Target, the Secretin/TonB short N-terminal domain-containing protein from Gluconobacter (possibly a single domain of it): MLRIETKALAAAVAELARKTKCPVLVDEELLRGGKSIAIAGVYTPREALIRLLGNAELDVVETVQGLAVMPVSYRAAHCMDHAERM

Starting nanobody, numbered sequentially along the chain: QVQLVESGGGSVQAGGSLRLSCAASGYTFSTNPTGWFRQAPGKEREGVAALIAEIGLTYYADSVKGRFTVSLDNAKNTVYLQMNSLKPEDTALYYCAAFTGVLRRPRSADSYDYWGQGTQVTVSA

Predicted starting complex, target first:
């Protein structure tokens, strides 16, 4: 069971990483000024992070070590000459 | 367990180039992020570049964008920092660093747990 109250988004992401023990890689500037929604329930770390972010402009990517947060525009900016780089 | 060894520092004239290396044991750069930092005498340690090779992300400090490039040689488990168009203000002790914690903030020195011993870069006017 995971419960995280509304707070500054950076603090909520830190609490998520600590409670789940799932590494989360994130540039702090992406979280600056944001507030999380409250979450309570049974979630995977990825599902929980997506809900906390609540922002369609941010994406959560699974990595070998855990999770990474990146702007959706990074994926668009890397969509050059190959379909797999969307 | 994690060991990082920087090399490639030296003295060059302004406008010159150097390539720094960071070799690691106990830490695989292809799946673990790394950062380059520098500290000049009397100044705080500052972030220079970061590489998250697994997802193709790099970060650069504004002061080095367009001049410095980070790259990975996966076969040697070695990260490079190519430094071009060097300026006297780039003079510093350069470090590579590694994470072991769960909250990983690639541009924040506070987030990194392991550091190499550093390699000196000196740029003459």
């Amino acid at each position: 069971m995971l419960r995280i109250e509304t707070k500054a988004l950076a603090a909520a992401v830190a609490e998520l990483a600590r409670k789940t023990k799932c590494p989360v890689l994130v540039d702090e500037e992406l979280l600056r000024g944001g507030k999380s929604i409250a979450i309570a329930g049974v979630y995977t770390p990825r599902e929980a992070l997506i809900r906390l972010l609540g922002n369609a402009e941010l994406d959560v990517v699974e990595t070998v070590q855990g999770l990474a947060v990146m702007p959706v525009s990074y994926r668009a900016a890397h969509c050059m000459d190959h379909a797999e780089r969307m | 367990q994690v060991q990082l060894v920087e090399s490639g520092g030296g003295s060059v004239q302004a406008g010159g180039s150097l390539r720094l290396s960071c070799a690691a044991s106990g830490y695989t750069f292809s799946t673990n992020p790394t950062g380059w930092f520098r500290q000049a005498p009397g100044k705080e340690r500052e972030g220079v570049a970061a590489l998250i090779a697994e997802i193709g992300l790099t970060y650069y400090a504004d002061s080095v964008k367009g001049r410095f490039t980070v790259s990975l040689d996966n076969a040697k488990n070695t990260v490079y920092l190519q430094m071009n168009s060097l300026k006297p203000e780039d003079t510093a002790l350069y470090y590579c660093a590694a994470f072991t914690g769960v909250l990983r903030r690639p541009r924040s020195a506070d987030s990194y747990d392991y550091w190499g011993q550093g390699t000196q870069v000196t740029v003459s006017a």

Nothing was measured: all structures and effects on binding came from computational prediction.

The first mutant combined Y59L, R105N and P106A. In the starting design, which was the initial reference, Tyr59 (CDR2) lay against the target's Asp27, while in CDR3 Arg105 formed a salt bridge with Glu28 and Pro106 rested on Leu25. Predicted affinity was far lower. The complex could not be modelled reliably, and the loss could not be assigned to any one swap.

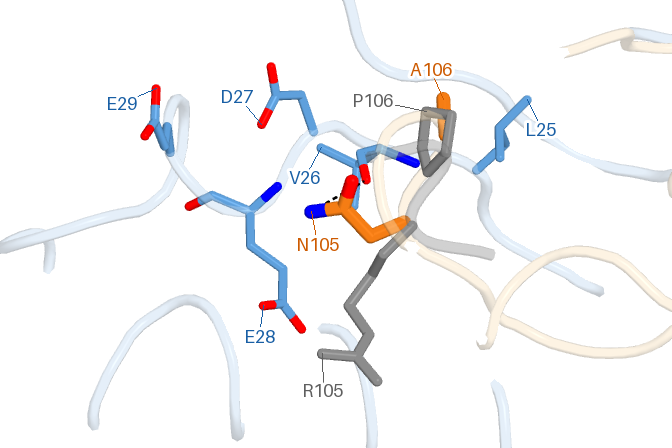
R105N and P106A near target residues Leu25 to Glu29, with old side chains in gray, new ones in orange and the target in blue. Each close-up shows one of several predicted models, with close polar atoms joined by dashes; the discussion ignores those that don't recur across predictions.

P106N changed only the proline on the target's Leu25. The result was a large predicted loss, with no dependable binding pose. A polar amide was probably a poor substitute for a nonpolar ring beside that leucine.

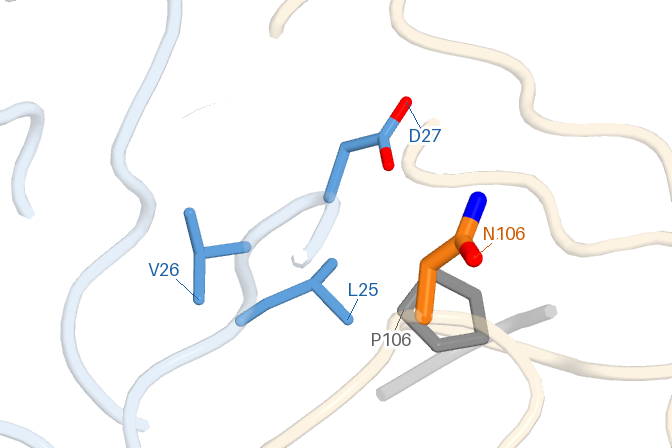
P106N beside target Leu25, Val26 and Asp27.

G56A, L57I and R104G came next. In CDR2, Gly56 grazed the target's His78 and Leu57 touched Tyr74; Arg104 contacted the target's Pro23 and Leu25 and made backbone hydrogen bonds with Val24 and Val26. Predicted affinity decreased, and the pose was uncertain. Glycine may have loosened the paired stretch of CDR3, though its effect was not isolated.

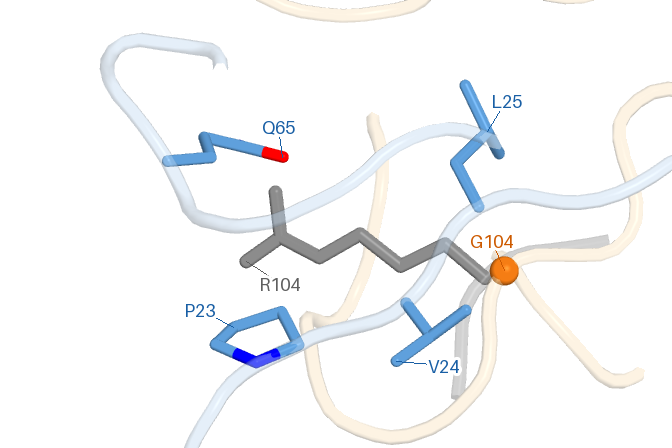
R104G with target Pro23, Val24, Leu25 and Gln65.

E54D was paired with S111G. Glu54 (CDR2) lay against the target's Thr63 and Val64 and hydrogen-bonded to the Val64 backbone, whereas Ser111 had no consistent contact. This mutant was predicted to bind worse. No reliable pose emerged, but the shorter aspartate may have fallen short of that backbone.

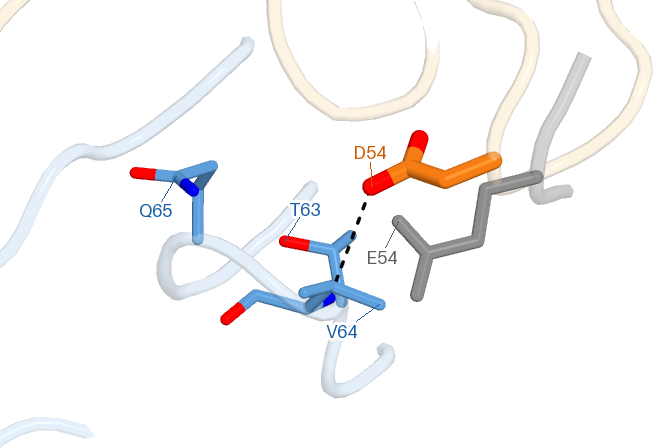
E54D near target Thr63, Val64 and Gln65.

I55M and V102N altered two loops. Ile55 only brushed the target's Val61, Thr63 and Ala68; Val102 touched its Ala17, Lys21, Cys22 and Pro23 and paired with the Val24 backbone. Predicted affinity increased, and this mutant became the reference. Asn102 kept the valine's contacts, while Met55 settled against the target's Val61, Met70 and Tyr74. The fuller nonpolar contact may have helped, but either swap could have been responsible.

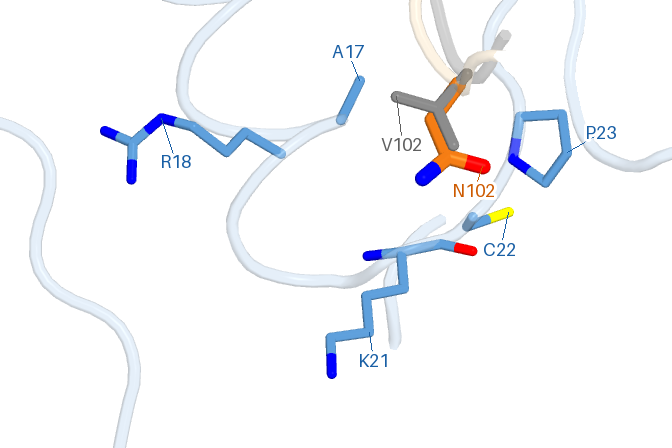
V102N among target Ala17, Arg18, Lys21, Cys22 and Pro23.

The next mutant carried L57Y, R105W and P106L. Leu57 now touched the target's Met70, Arg105 still bridged to Glu28, and Pro106 sat on Leu25. The swaps were predicted to strengthen binding, and all three were carried forward. Tyr57 hydrogen-bonded to the target's Asp27 and contacted Met70, Pro71 and Tyr74. Trp105 gave up the salt bridge but spread across the target's Ala10, Val13, Val26, Glu28 and Leu31. Leu106 lay along target residues Leu25 to Asp27, with backbone hydrogen bonds to Val26 and Glu28. Burial of more nonpolar surface probably contributed, as did the backbone NH at 106, which proline lacks.

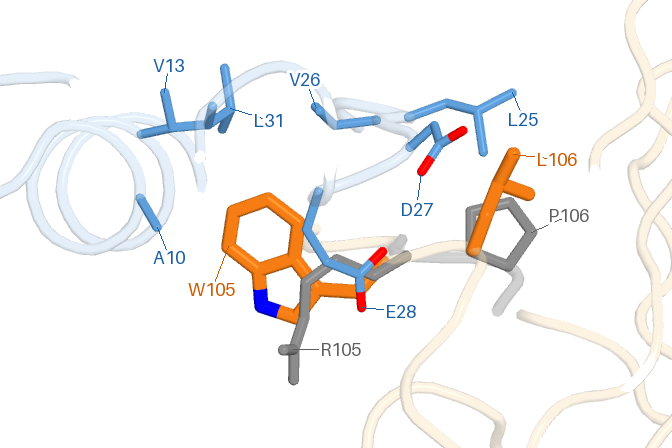
R105W and P106L with target Ala10, Val13, Leu25 to Glu28 and Leu31.

N102T and L106D replaced the asparagine beside the target's Ala17, Lys21 and Cys22 and the leucine running along Leu25 to Asp27. Predicted affinity decreased sharply, and the binder could not be placed with confidence. A carboxylate next to the target's Asp27 and Glu28 could have been repelled, although the threonine may also have mattered.

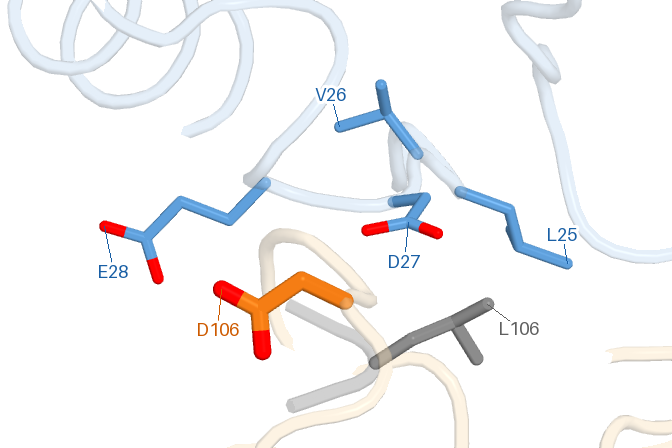
L106D near target Leu25, Val26, Asp27 and Glu28.

R104L changed the arginine that lay over the target's Leu25 and paired with the Val24 and Val26 backbone. It gave a predicted gain and joined the reference. Leu104 made the same contacts, while the neighboring Asn102 gained a hydrogen bond to the target's Ala17 backbone and Leu103 reached Val24. Some contacts with the target's Gln65 and Lys21 were lost. A nonpolar side chain presumably suited Leu25 better and helped seat the loop.

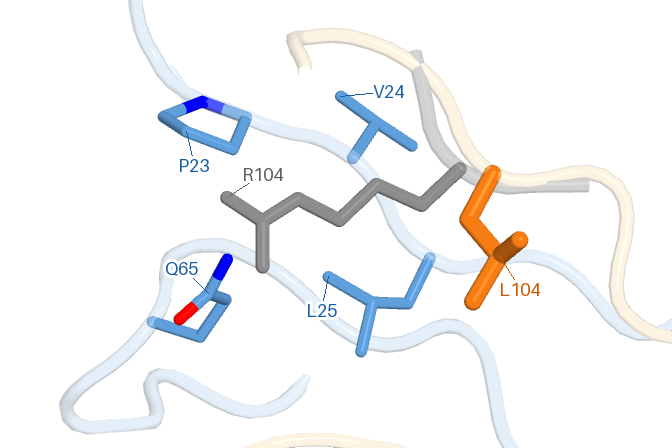
R104L with target Pro23, Val24, Leu25 and Gln65.

E54V and Y57F removed two CDR2 polar groups: the carboxylate bonded to the target's Val64 backbone and the hydroxyl bonded to Asp27. Predicted affinity was lower. Val54 touched only the target's Thr63 and Phe57 only Asp27. Both hydrogen bonds were gone, along with the ring's contacts to Met70, Pro71 and Tyr74, which plausibly explained the loss.

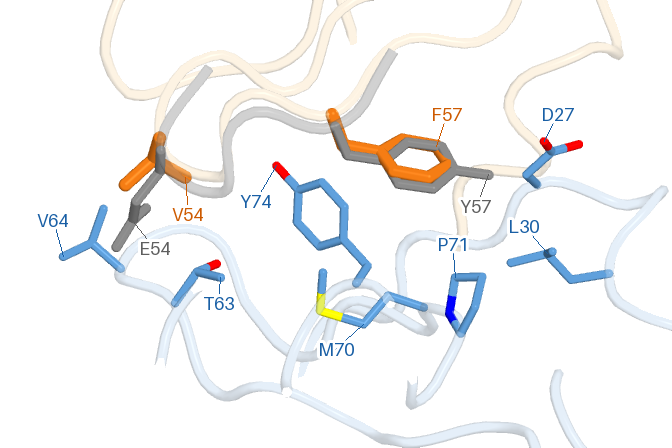
Y57F and E54V with target Asp27, Thr63, Val64, Met70, Pro71 and Tyr74.

T100Q, N102M and L103W all fell in CDR3. Thr100 skimmed the target's Gln65, Asn102 bonded to the Ala17 backbone, and Leu103 touched Ala14 and Val24. The mutant was predicted to bind much worse. Gln100 found no stable partner, Met102 lay against the target's Lys21 to Pro23 without the Ala17 bond, and Trp103 touched Ala14 and Ala17 but not Val24. The larger side chains may have fitted poorly beside the target's helix.

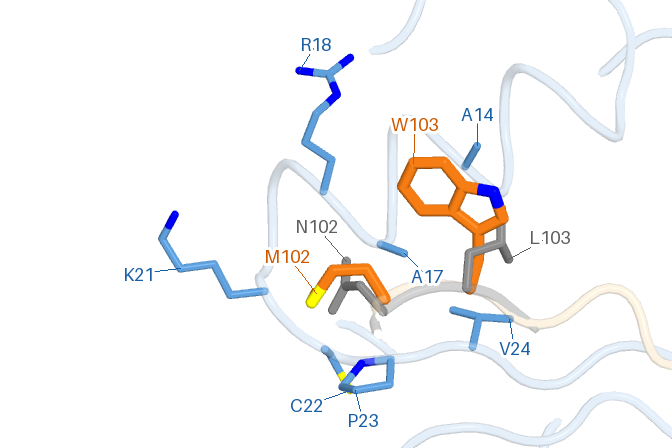
N102M and L103W with target Ala14, Ala17, Arg18 and Lys21 to Val24.

M55F replaced the methionine then resting on the target's Val61, Thr63 and Met70. Predicted affinity was essentially unchanged, so the reference kept Met55. The ring retained those contacts and added the target's Glu62 and His78, suggesting that the site had room for bulk but did not reward it.

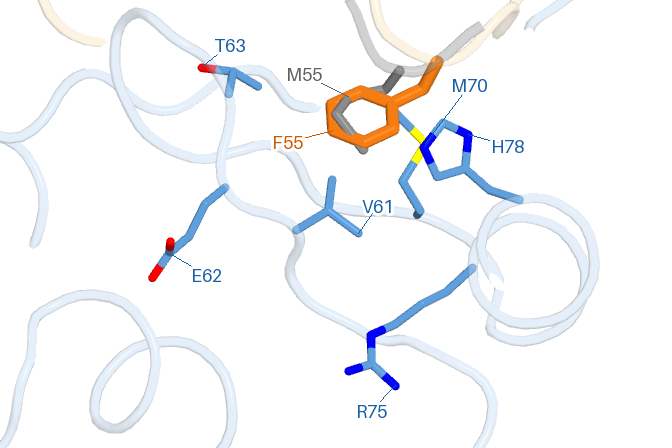
M55F with target Val61, Glu62, Thr63, Met70, Arg75 and His78.

T31S, Y57P and L104R spanned all three loops. Thr31 (CDR1) touched the target's Val64, Tyr57 contacted Asp27, Met70, Pro71 and Tyr74, and Leu104 covered Leu25. A large predicted loss followed. Ser31 and Pro57 made only glancing contacts. Arg104 kept the backbone pairing, but the contacts that Asn102 and Leu103 had gained with R104L disappeared. Undoing that swap and removing the tyrosine probably both cost something.

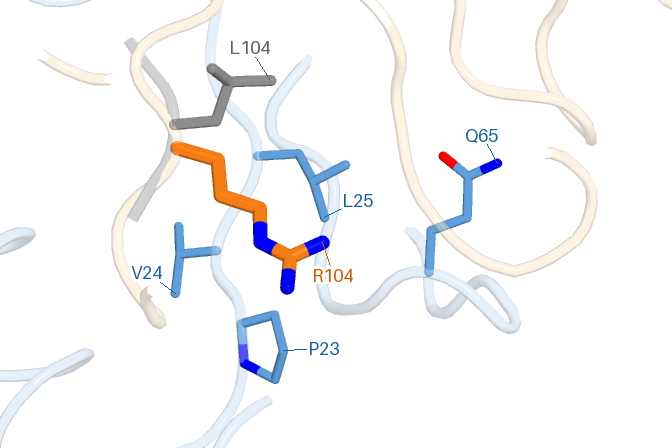
L104R beside target Pro23, Val24, Leu25 and Gln65.

G56H added a side chain to the glycine whose backbone now hydrogen-bonded to the target's Tyr74. Predicted affinity stayed about the same, and the swap was not kept. His56 preserved the bond and touched the target's His78, a contact that apparently added little.

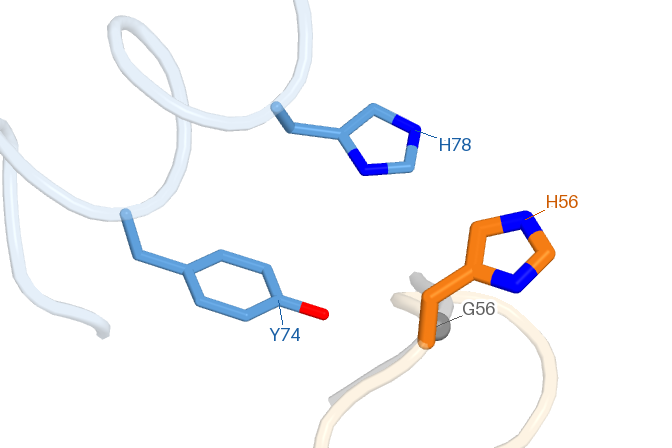
G56H with target Tyr74 and His78.

N32S, W105Y and L106A were tried together. Asn32 was at the fringe of the target's Gln65, Trp105 covered the patch around Val13 and Leu31, and Leu106 lay against Asp27. They were predicted to weaken binding greatly. Ser32 gained a hydrogen bond to the target's Gln65 and Tyr105 one to the Ala10 backbone, but the smaller ring lost Val13 and Leu31, and Ala106 kept only its backbone bonds. The new polar contacts seemingly could not make up for the lost packing.

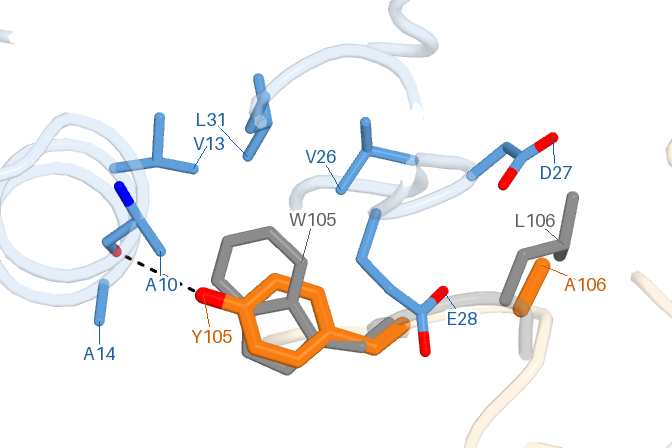
W105Y and L106A with target Ala10, Val13, Ala14, Val26 to Glu28 and Leu31.

L106A alone trimmed the side chain lying against the target's Asp27. Predicted affinity was again far lower. The backbone bonds to the target's Val26 and Glu28 survived while the Asp27 contact vanished, so the leucine side chain itself appeared important. This swap could have accounted for the previous loss, leaving the effect of W105Y unknown.

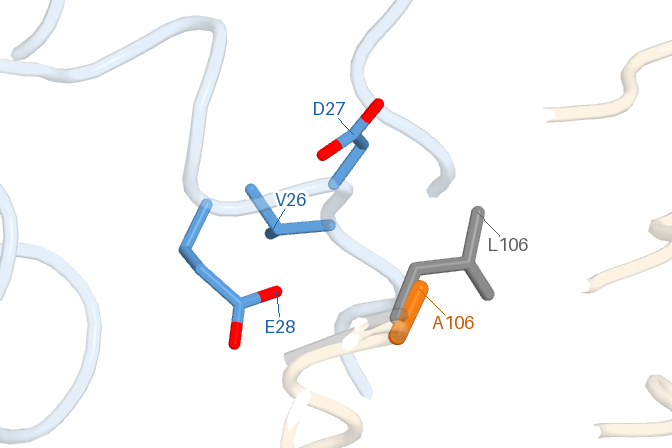
L106A beside target Val26, Asp27 and Glu28.

Y57H and L104V changed the tyrosine between the target's Asp27 and Tyr74 and the leucine over Leu25. Predicted affinity decreased steeply. His57 still bonded to the target's Asp27 and touched Met70, but missed Pro71 and Tyr74. Val104 kept the leucine's contacts, yet Asn102 lost its hold on the target's Ala17. Either shorter side chain may have been at fault.

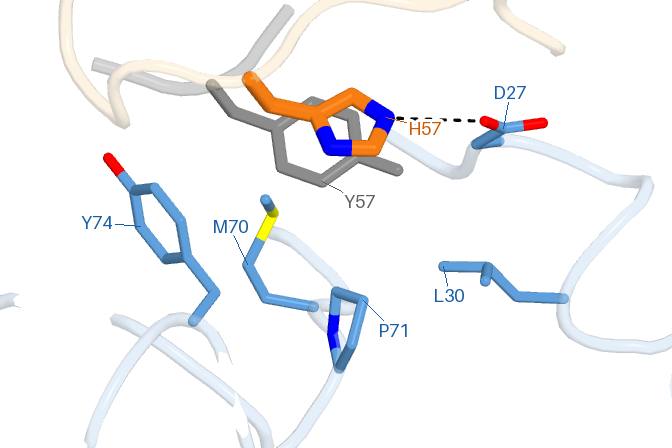
Y57H with target Asp27, Leu30, Met70, Pro71 and Tyr74.

E54D returned, this time with L106F. Glu54 was bonded to the target's Val64 backbone, and Leu106 rested on Asp27. This pair was predicted to weaken binding. Phe106 kept the backbone bonds and contacted the target's Leu25 to Asp27, but Asp54 lost its hydrogen bond, and the binder's Ile52 left Leu25. The shortened acid was a likely contributor, since both mutants carrying it fared worse, though it was never tested alone.

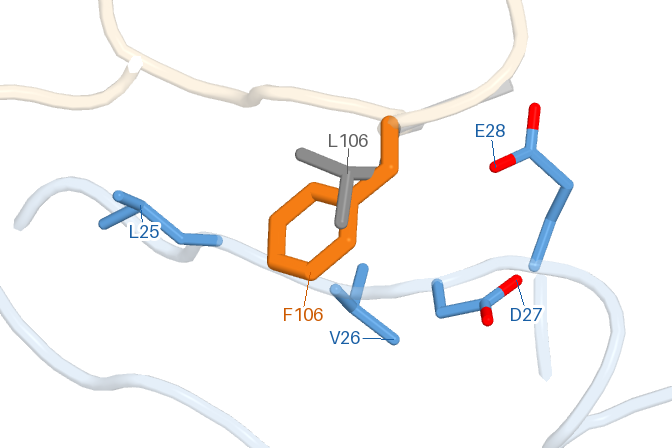
L106F along target Leu25, Val26, Asp27 and Glu28.

Another mutant combined P33A, M55I and T100S. Pro33 (CDR1) sat on the target's Leu25, Met55 touched Val61, Thr63 and Met70, and Thr100 grazed Gln65. Predicted affinity was higher, and the swaps were kept. Ala33 made a backbone hydrogen bond to the target's Gln65, as did the binder's Tyr27 and Asn32 in new hydrogen bonds of their own to that residue. Ile55, the starting residue restored, touched the target's Val61 and Met70, while Ser100 had no lasting contact. Removing the proline may have let CDR1 close around Gln65, but no swap was isolated.

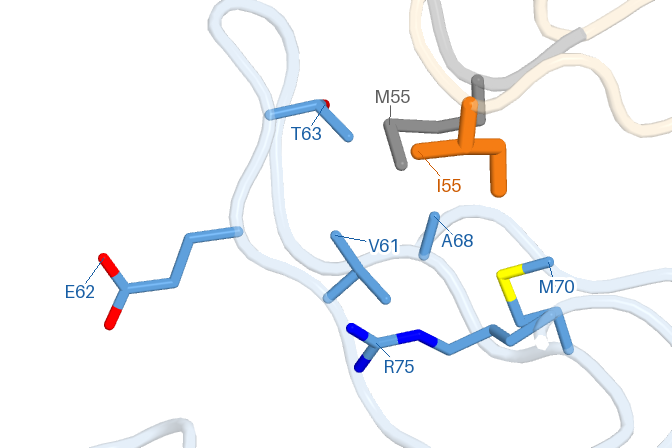
M55I with target Val61, Glu62, Thr63, Ala68, Met70 and Arg75.

That mutant was the best overall. It differed from the start by P33A, L57Y, T100S, V102N, R104L, R105W and P106L, had a confidently modelled interface, and was predicted to bind far better.

Final sequence: QVQLVESGGGSVQAGGSLRLSCAASGYTFSTNATGWFRQAPGKEREGVAALIAEIGYTYYADSVKGRFTVSLDNAKNTVYLQMNSLKPEDTALYYCAAFSGNLLWLRSADSYDYWGQGTQVTVSA

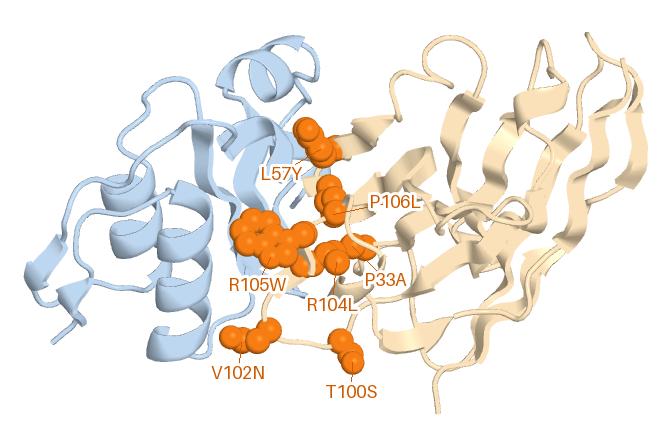
The final complex, with the target in pale blue, the binder in pale orange and side chains that differ from the start as orange spheres.

Overall, the predictions favored a CDR3 whose backbone paired with the target's Val24 to Val26 strand and continued to Glu28. Single swaps gave the clearest support for leucine at binder position 104, over Leu25, and at 106, against Asp27. Designs with predicted gains also had Asn102 beside the target's Ala17 and Trp105 on the nonpolar patch of Ala10, Val13, Val26 and Leu31, while Arg107 retained its salt bridge to Asp27.

In CDR2, the predictions favored Glu54, long enough to reach the target's Val64 backbone, and Tyr57, which both bonded to Asp27 and reached Pro71 and Tyr74. Position 55 accepted several nonpolar side chains, and CDR1 ended up offering several hydrogen bonds to the target's Gln65. Evidence for these came mostly from combined swaps. The predictions argued against small or polar residues at 106, arginine in place of Leu104, and shorter side chains at 54 or in place of Tyr57. Extra bulk at 55 or 56 added contacts without a predicted gain.